Interviewer: How does a small helical protein grip a site that mixes exposed aromatic rings with charged side chains and loop backbone in need of hydrogen bonds? That is the problem posed by a thiamine-binding protein domain-containing protein from Campylobacterales.

The target sequence is: MSLSVLVEFAMFPTSPDGRDGAGVSGGVSKIIDMIDKSGVPYKLTPMGTVFECGSMKDALGVIEKAYECLDDCERVYSSLKFDIRKDKSNRLTSKIASVEKTLGREVKH

The starting minibinder, 71 residues long, is: GIPEIEREMRELLARIRASDDNEELRELQGETRMRVMAATELGASDAEMDRLLAILQAAEAQTAANMAANN

Here is the predicted structure of the unmutated complex.
């Protein structure tokens, strides 16, 4: 029995303190690097990062590691959305493919 | 500055409220988030950030509501 935990989240510093003059983009880049190295399927979107895990524990672990990337920041803002489905897997890959197929069929002009 | 960012974010929120296009909604929401990041780089005070985050949270809620209605 499989579980699909699809997470859409954004996390970034909202104070001027933090790492090495890298600023907000440096902190966000460290989070993205951590997610990439974790091996979870993920996609960057205008609204934030979307990733998929097989358990809630693993999903929350990724979020905890994301905050650890910003632990030198006085203030951090984060938003989190979960779409959780039983007996599903690989939703991130199939969801992206479905959107691309729709857009290809709707090519205009 | 911070007052210009706040004005821009309120304009983005108004555009989100008026949009029924999920692709546009995603782009507009991303732009509101980027404005908060810019305000952080400019050294916004806690009080200024509280105001900007309230606008961001409203934009997030409206985006989610509009996308749910479209799907």
């Amino acid at each position: 029995m499989s579980l699909s935990v699809l997470v859409e989240f954004a996390m970034f510093p909202t104070s001027p303190d933090g790492r090495d003059g890298a600023g907000v983009s440096g902190g966000v880049s460290k989070i993205i690097d951590m997610i990439d190295k974790s091996g979870v399927p993920y996609k960057l979107t205008p609204m934030g990062t979307v990733f998929e895990c097989g358990s809630m524990k693993d999903a929350l672990g990724v979020i905890e590691k994301a905050y650890e990337c910003l632990d030198d920041c006085e203030r951090v803002y984060s938003s989190l959305k979960f779409d959780i489905r039983k007996d599903k897997s690989n939703r991130l890959t199939s969801k992206i493919a479905s959107v691309e197929k729709t857009l290809g069929r709707e090519v205009k002009h | 500055g911070i007052p210009e960012i706040e004005r821009e974010m309120r304009e983005l929120l108004a555009r989100i409220r008026a949009s029924d296009d999920n692709e546009e909604l995603r782009e507009l929401q991303g732009e509101t988030r980027m404005r908060v990041m810019a305000a952080t780089e400019l050294g916004a005070s806690d009080a200024e950030m509280d105001r900007l985050l309230a606008i961001l949270q409203a934009a997030e809620a409206q985006t989610a509501a509009n996308m749910a209605a479209n799907n």

Designer: The binder meets the site with its second and third helices. Every structure and binding effect we discuss is computed, and none is measured. Each mutant carries substitutions in the binder and is compared with the working design, the best one so far.

Interviewer: Take R26->L, M49->Q and L56->M together. R26 lies against target M47, M49 against target T14 and R75, and L56 against target Y77. How does this mutant fare?

Designer: It is predicted to fare worse. L26 keeps its contact and M56 adds target F12, but Q49 trades its packing for a hydrogen bond to the T14 backbone. Target Y77 also switches hydrogen-bond partners, from binder E60 to Q57. No single substitution can be blamed.

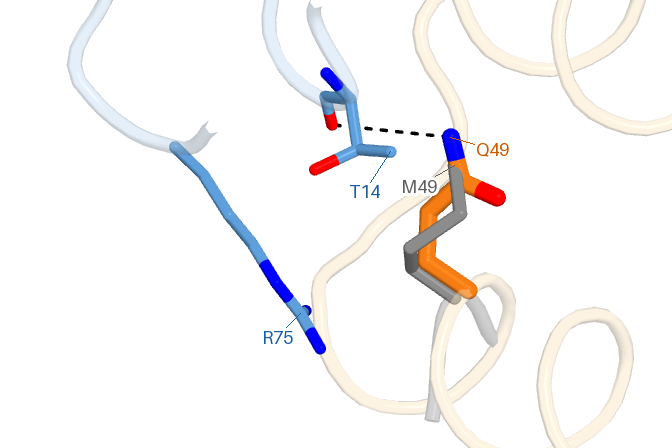
M49->Q beside target T14 and R75, with the old side chain gray, the new one orange and target residues blue. Dashes in these pictures mark polar contacts in a single prediction; the text follows the consensus of the predictions, so the two can differ.

Interviewer: Binder Q57 rests on target Y77. Is Q57->M likely to make the binder stickier?

Designer: No, predicted binding is about unchanged, so Q57 stays. Methionine rests on the same ring, apparently to no advantage, while binder T40 loses its hydrogen bond to the backbone of target P13.

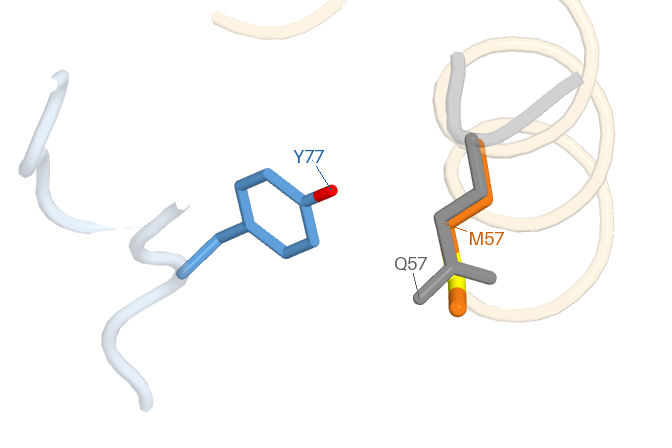
Q57->M beside target Y77.

Interviewer: D46, in the third helix, holds target R75 through a salt bridge and a backbone hydrogen bond. Does D46->H gain or lose affinity?

Designer: It gains predicted affinity and joins the working design. Histidine keeps the backbone bond, and its side chain touches and hydrogen-bonds to both target E74 and R75. A ring that can donate and accept hydrogen bonds may suit this oppositely charged pair better than an acid does.

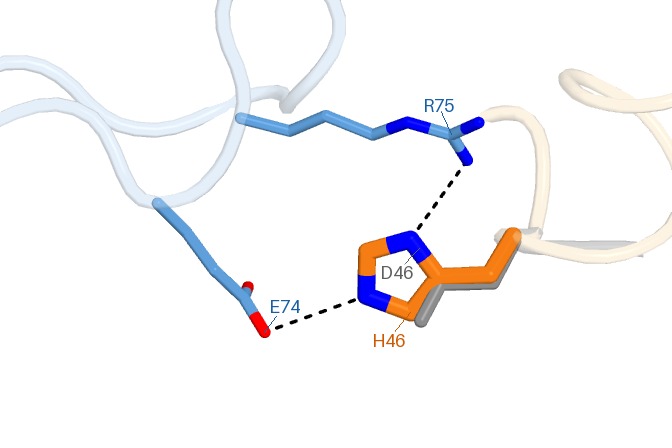
D46->H with target E74 and R75.

Interviewer: Further along that helix, L53 leans on target Y77. Does L53->W weaken binding?

Designer: Yes, greatly, in the prediction. Tryptophan still meets Y77, but binder Q57 loses that ring and binder E27 slips from target P46. The bulky indole probably disturbs how the helices sit.

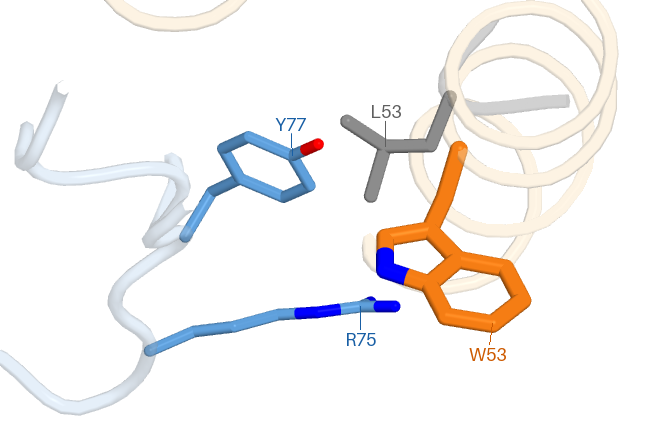
L53->W with target R75 and Y77.

Interviewer: Binder E60 lies against target Y77 and hydrogen-bonds to it. How does E60->D compare with the working design?

Designer: It is predicted to fare far worse. Aspartate finds no lasting partner, and binder E27 loses target P46. The charge is the same, so the likely problem is reach: the side chain is one carbon shorter.

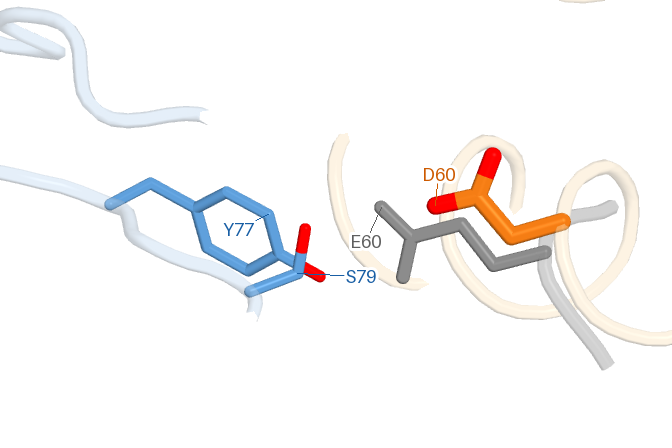
E60->D with target Y77 and S79.

Interviewer: Consider V36->I, H46->Y and L56->P. V36 touches target F12, H46 holds target E74 and R75, and L56 touches target Y77. Is this mutant likely to be stickier?

Designer: No, it is expected to be far less sticky. It cannot be placed reliably on the target, so there are no contacts to interpret. Proline inside the third helix is a plausible cause, since it interrupts backbone hydrogen bonding, but its effect is not isolated.

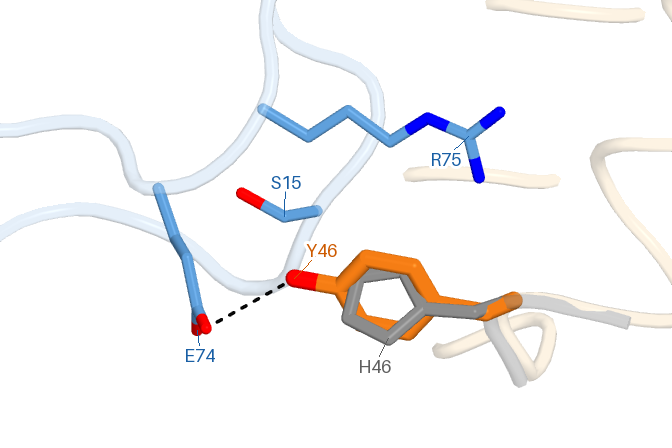
H46->Y with target S15, E74 and R75.

Interviewer: R33, in the second helix, touches target A10, F12 and M47 and hydrogen-bonds to the backbone of P46 and M47. Does R33->N gain or lose affinity?

Designer: It gains computed affinity and is carried forward. Asparagine keeps only the F12 contact and the M47 backbone bond, and binder H46 packs less against target E74. The contacts alone don't explain the gain. Perhaps a short, neutral amide is cheaper to bury than a long, charged arginine.

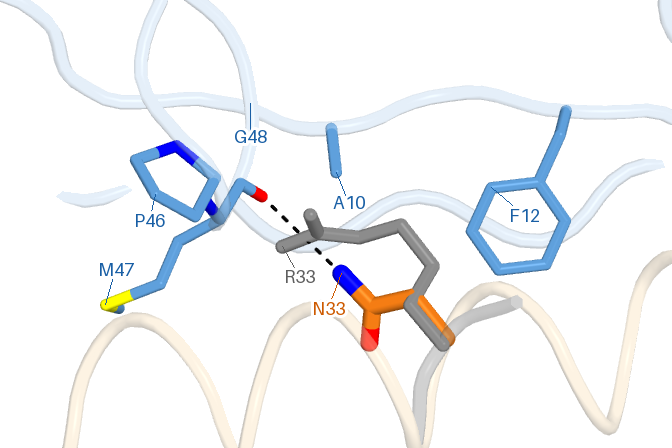
R33->N among target A10, F12, P46, M47 and G48.

Interviewer: Now E27->Q, T40->V and M49->I. E27 only grazes target P46. T40 hydrogen-bonds to the backbone of target P13 and touches T14, S15 and V24, while M49 meets target T14 and R75. Does this combination weaken binding?

Designer: No, it strengthens predicted binding, and all three enter the working design. Q27 settles on P46, V40 keeps T14 and V24, and I49 adds target P16. Binder H46 also reaches P16, and binder A44 forms a backbone-to-backbone hydrogen bond with target D17, though binder N33 leaves target F12. Branched, nonpolar side chains may seat the target loop better, but the credit belongs to the set.

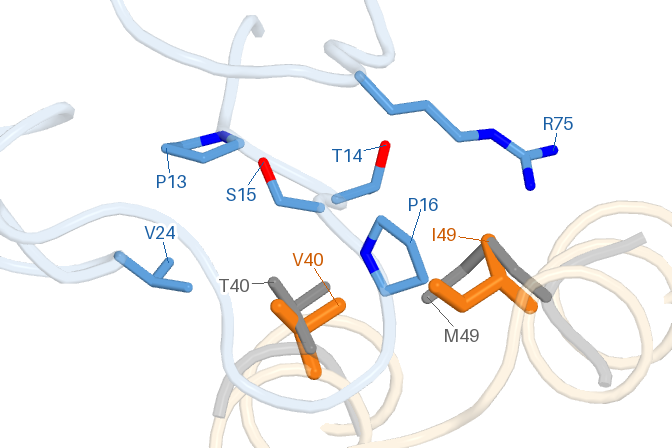
T40->V and M49->I with target P13, T14, S15, P16, V24 and R75.

Interviewer: A44, with that bond to target D17, sits in the loop between the two binding helices. How does A44->V fare?

Designer: Worse, by prediction. The bond disappears, valine only brushes target P16, and binder I49 loses P16. A branched side chain probably hinders the close approach of the two backbones.

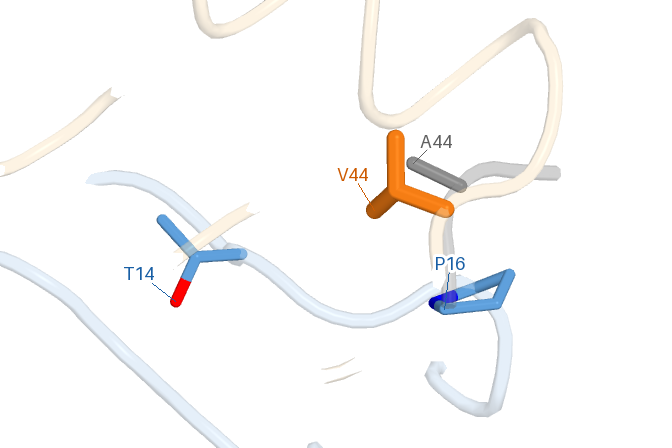
A44->V with target T14 and P16.

Interviewer: Take N33->R, S45->D and E60->D. N33 bonds to the backbone of target M47, loop residue S45 skims target P16 and D17, and E60 bonds to target Y77. Is the binder likely to be stickier?

Designer: No, it is modelled as far less sticky. Arginine recovers most of its earlier contacts, but D45 has no stable partner, D60 hardly reaches Y77, and the hold on target P16 and D17 is lost. This agrees with the single substitutions at 33 and 60, and leaves the role of S45->D unknown.

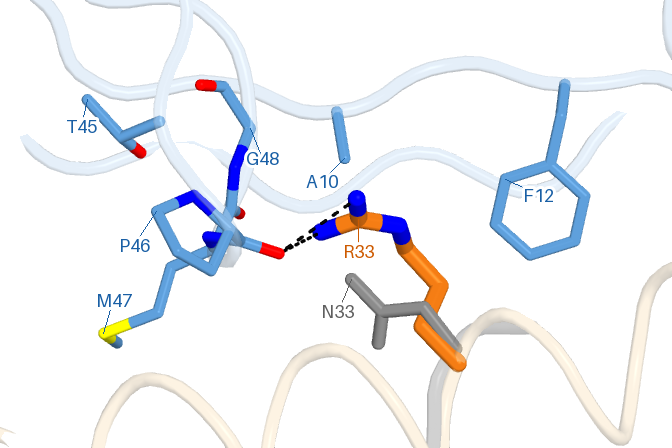
N33->R among target A10, F12, T45, P46, M47 and G48.

Interviewer: What about M37->Q, L53->V and A64->G? M37 lies on target F12 and V24, L53 on target Y77, and A64 just reaches target K81. Is affinity gained or lost?

Designer: Predicted affinity is lost. Q37 and V53 keep the same partners, and G64 gives up only a marginal contact, so the contacts explain little. Added polarity, a smaller nonpolar surface or a helix loosened by glycine could each contribute.

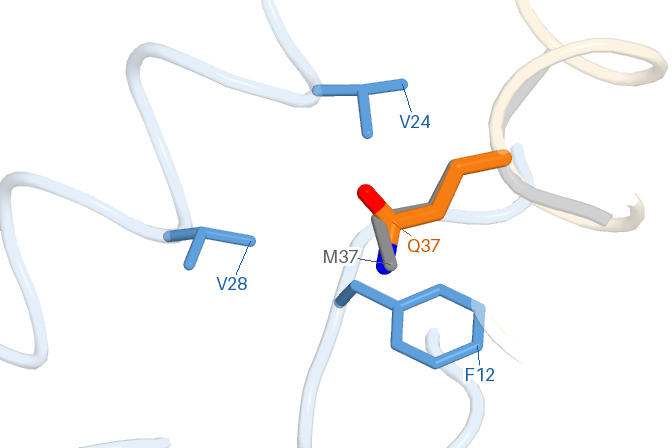
M37->Q with target F12, V24 and V28.

Interviewer: Next come E41->K, A44->M and A64->S. E41 touches target V24, A44 bonds to target D17, and A64 grazes target K81. Do they weaken binding?

Designer: Yes, the computed loss is large. K41 shifts to target G21, M44 loses the D17 bond and merely skims target P16, and S64 gains a hydrogen bond to K81. A larger residue at 44 again accompanies a lost backbone bond, though the charge reversal at 41 may also matter.

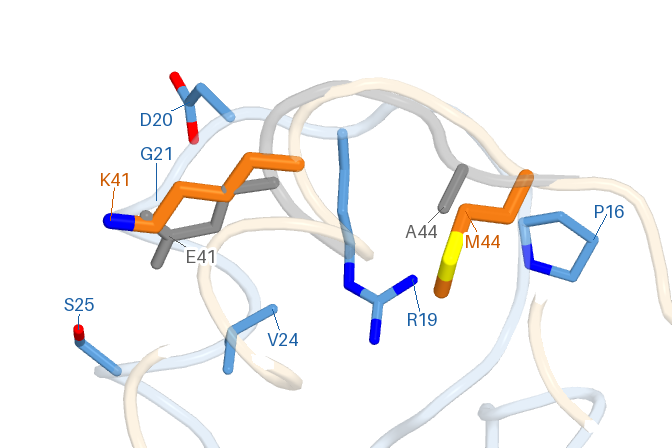
E41->K and A44->M with target P16, R19, D20, G21, V24 and S25.

Interviewer: D50, in the third helix, forms a salt bridge with target R75. How does D50->L fare?

Designer: Far worse, in the prediction. Leucine scarcely meets R75. Binder H46 loses target P16 and its bond to E74, and binder A44 lets go of target D17. The salt bridge seems to steady this whole end of the interface.

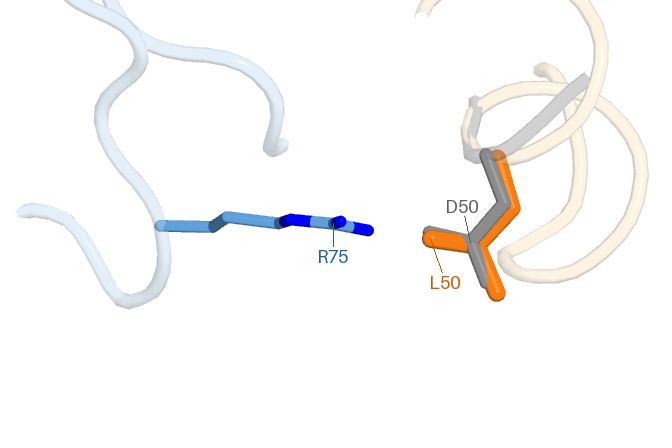
D50->L beside target R75.

Interviewer: Return to binder E60, the hydrogen-bond partner of target Y77. Is E60->R likely to make the binder stickier?

Designer: No, it is expected to be less sticky. Arginine leaves Y77 to touch and hydrogen-bond with target S79, and binder H46 loses its backbone bond to target R75. The new partner apparently cannot make up for the old.

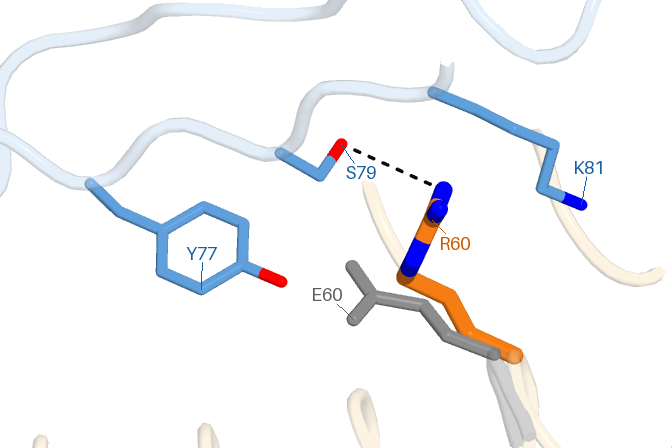
E60->R with target Y77, S79 and K81.

Interviewer: At that same position facing target Y77, does E60->S gain or lose affinity?

Designer: It loses a great deal of predicted affinity. Serine only brushes target K81, and distant contacts with target T14, P16 and D17 loosen, despite added packing on target F12 and R75. Like aspartate, serine is probably too short to engage Y77.

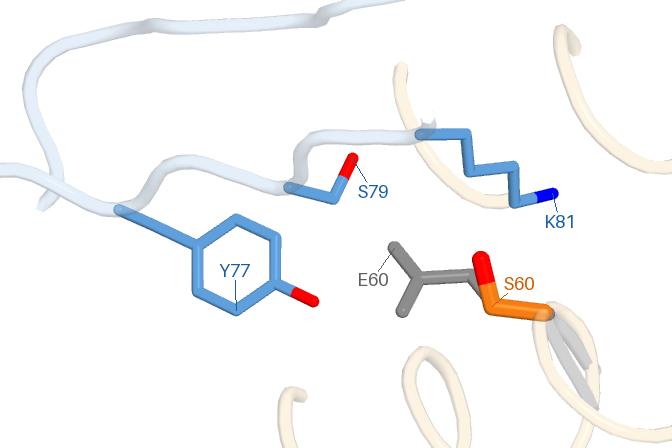
E60->S with target Y77, S79 and K81.

Interviewer: Q29, in the second helix, rests against target M47. Does Q29->E weaken binding?

Designer: Yes, it is predicted to. Yet E29 keeps M47 and gains a salt bridge to target K81, while binder R26 pairs with target E8 and binder N33 regains target F12. These contacts don't account for the loss. Stripping water from the charges may cost more than pairing repays.

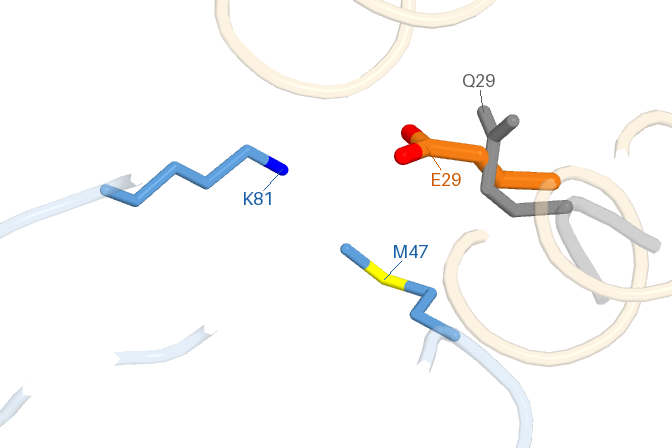
Q29->E with target M47 and K81.

Interviewer: Binder N33 hydrogen-bonds to the backbone of target M47. How does N33->D fare?

Designer: It is computed to fare worse. Aspartate touches target F12 but loses the bond. Its shape is nearly the same, so the site probably wants a hydrogen-bond donor, dislikes a buried negative charge, or both.

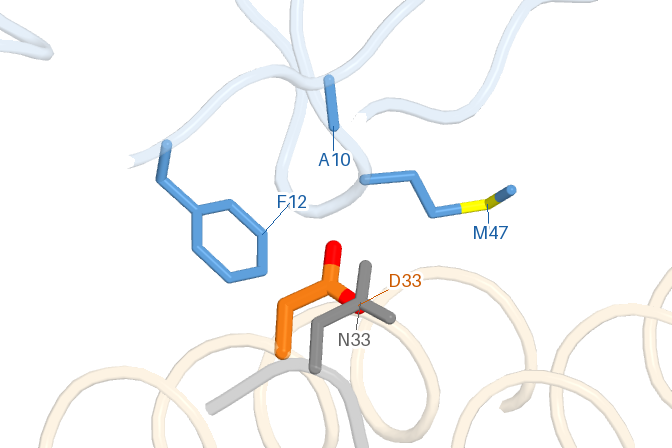
N33->D with target A10, F12 and M47.

Interviewer: G30, in the second helix, makes only glancing contact with target P46 and M47. Is G30->W likely to make the binder stickier?

Designer: No, far less sticky, by prediction. Tryptophan lies on P46, but binder Q27 loses that residue and binder N33 loses its bond to M47. Glycine seems to leave room for this target loop.

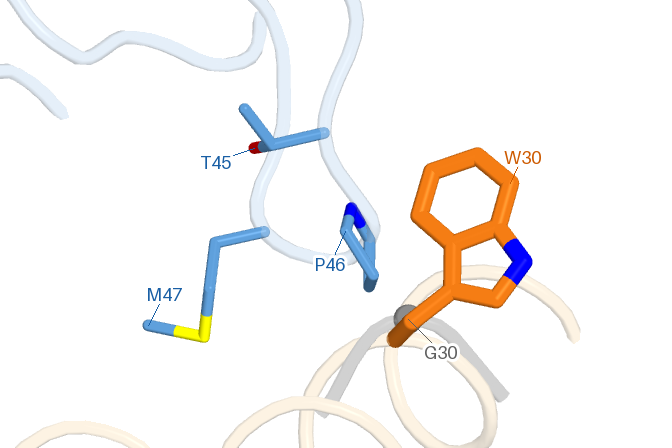
G30->W with target T45, P46 and M47.

Interviewer: Which design comes out best overall?

Designer: The one carrying E27->Q, R33->N, T40->V, D46->H and M49->I. It is predicted to bind far better than the start, with a confidently modelled interface.

Its sequence is: GIPEIEREMRELLARIRASDDNEELRQLQGETNMRVMAAVELGASHAEIDRLLAILQAAEAQTAANMAANN

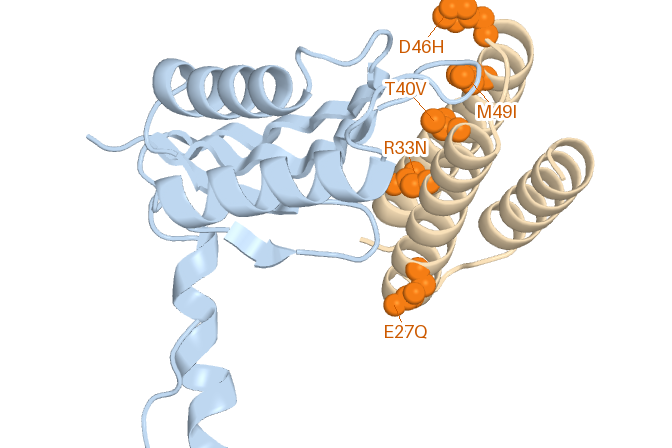
The whole final complex, with the target pale blue, the binder pale orange and side chains that differ from the start as orange spheres.

Interviewer: So what does this target want from a binder?

Designer: Around target P46 and M47, the predictions favor neutral amides at binder 29 and 33, with glycine rather than bulk at 30. Target F12 and V24 are covered by nonpolar side chains at 36, 37 and 40. Along the target loop from T14 to D17, they favor a small alanine at 44, flanked by V40 and I49, though those two and Q27 are supported only as a group.

For target E74 and R75, they favor histidine at binder 46 and a salt-bridging aspartate at 50. Target Y77 is best served by leucines at 53 and 56 and a glutamate at 60 long enough to hydrogen-bond, while 57 accepts glutamine or methionine.

They argue against added bulk at 30, 44 or 53, acids at 29 or 33, removing the charge at 50, shortening or reversing the charge of E60, and probably proline within a helix. New contacts alone are a poor guide, especially when they displace existing ones.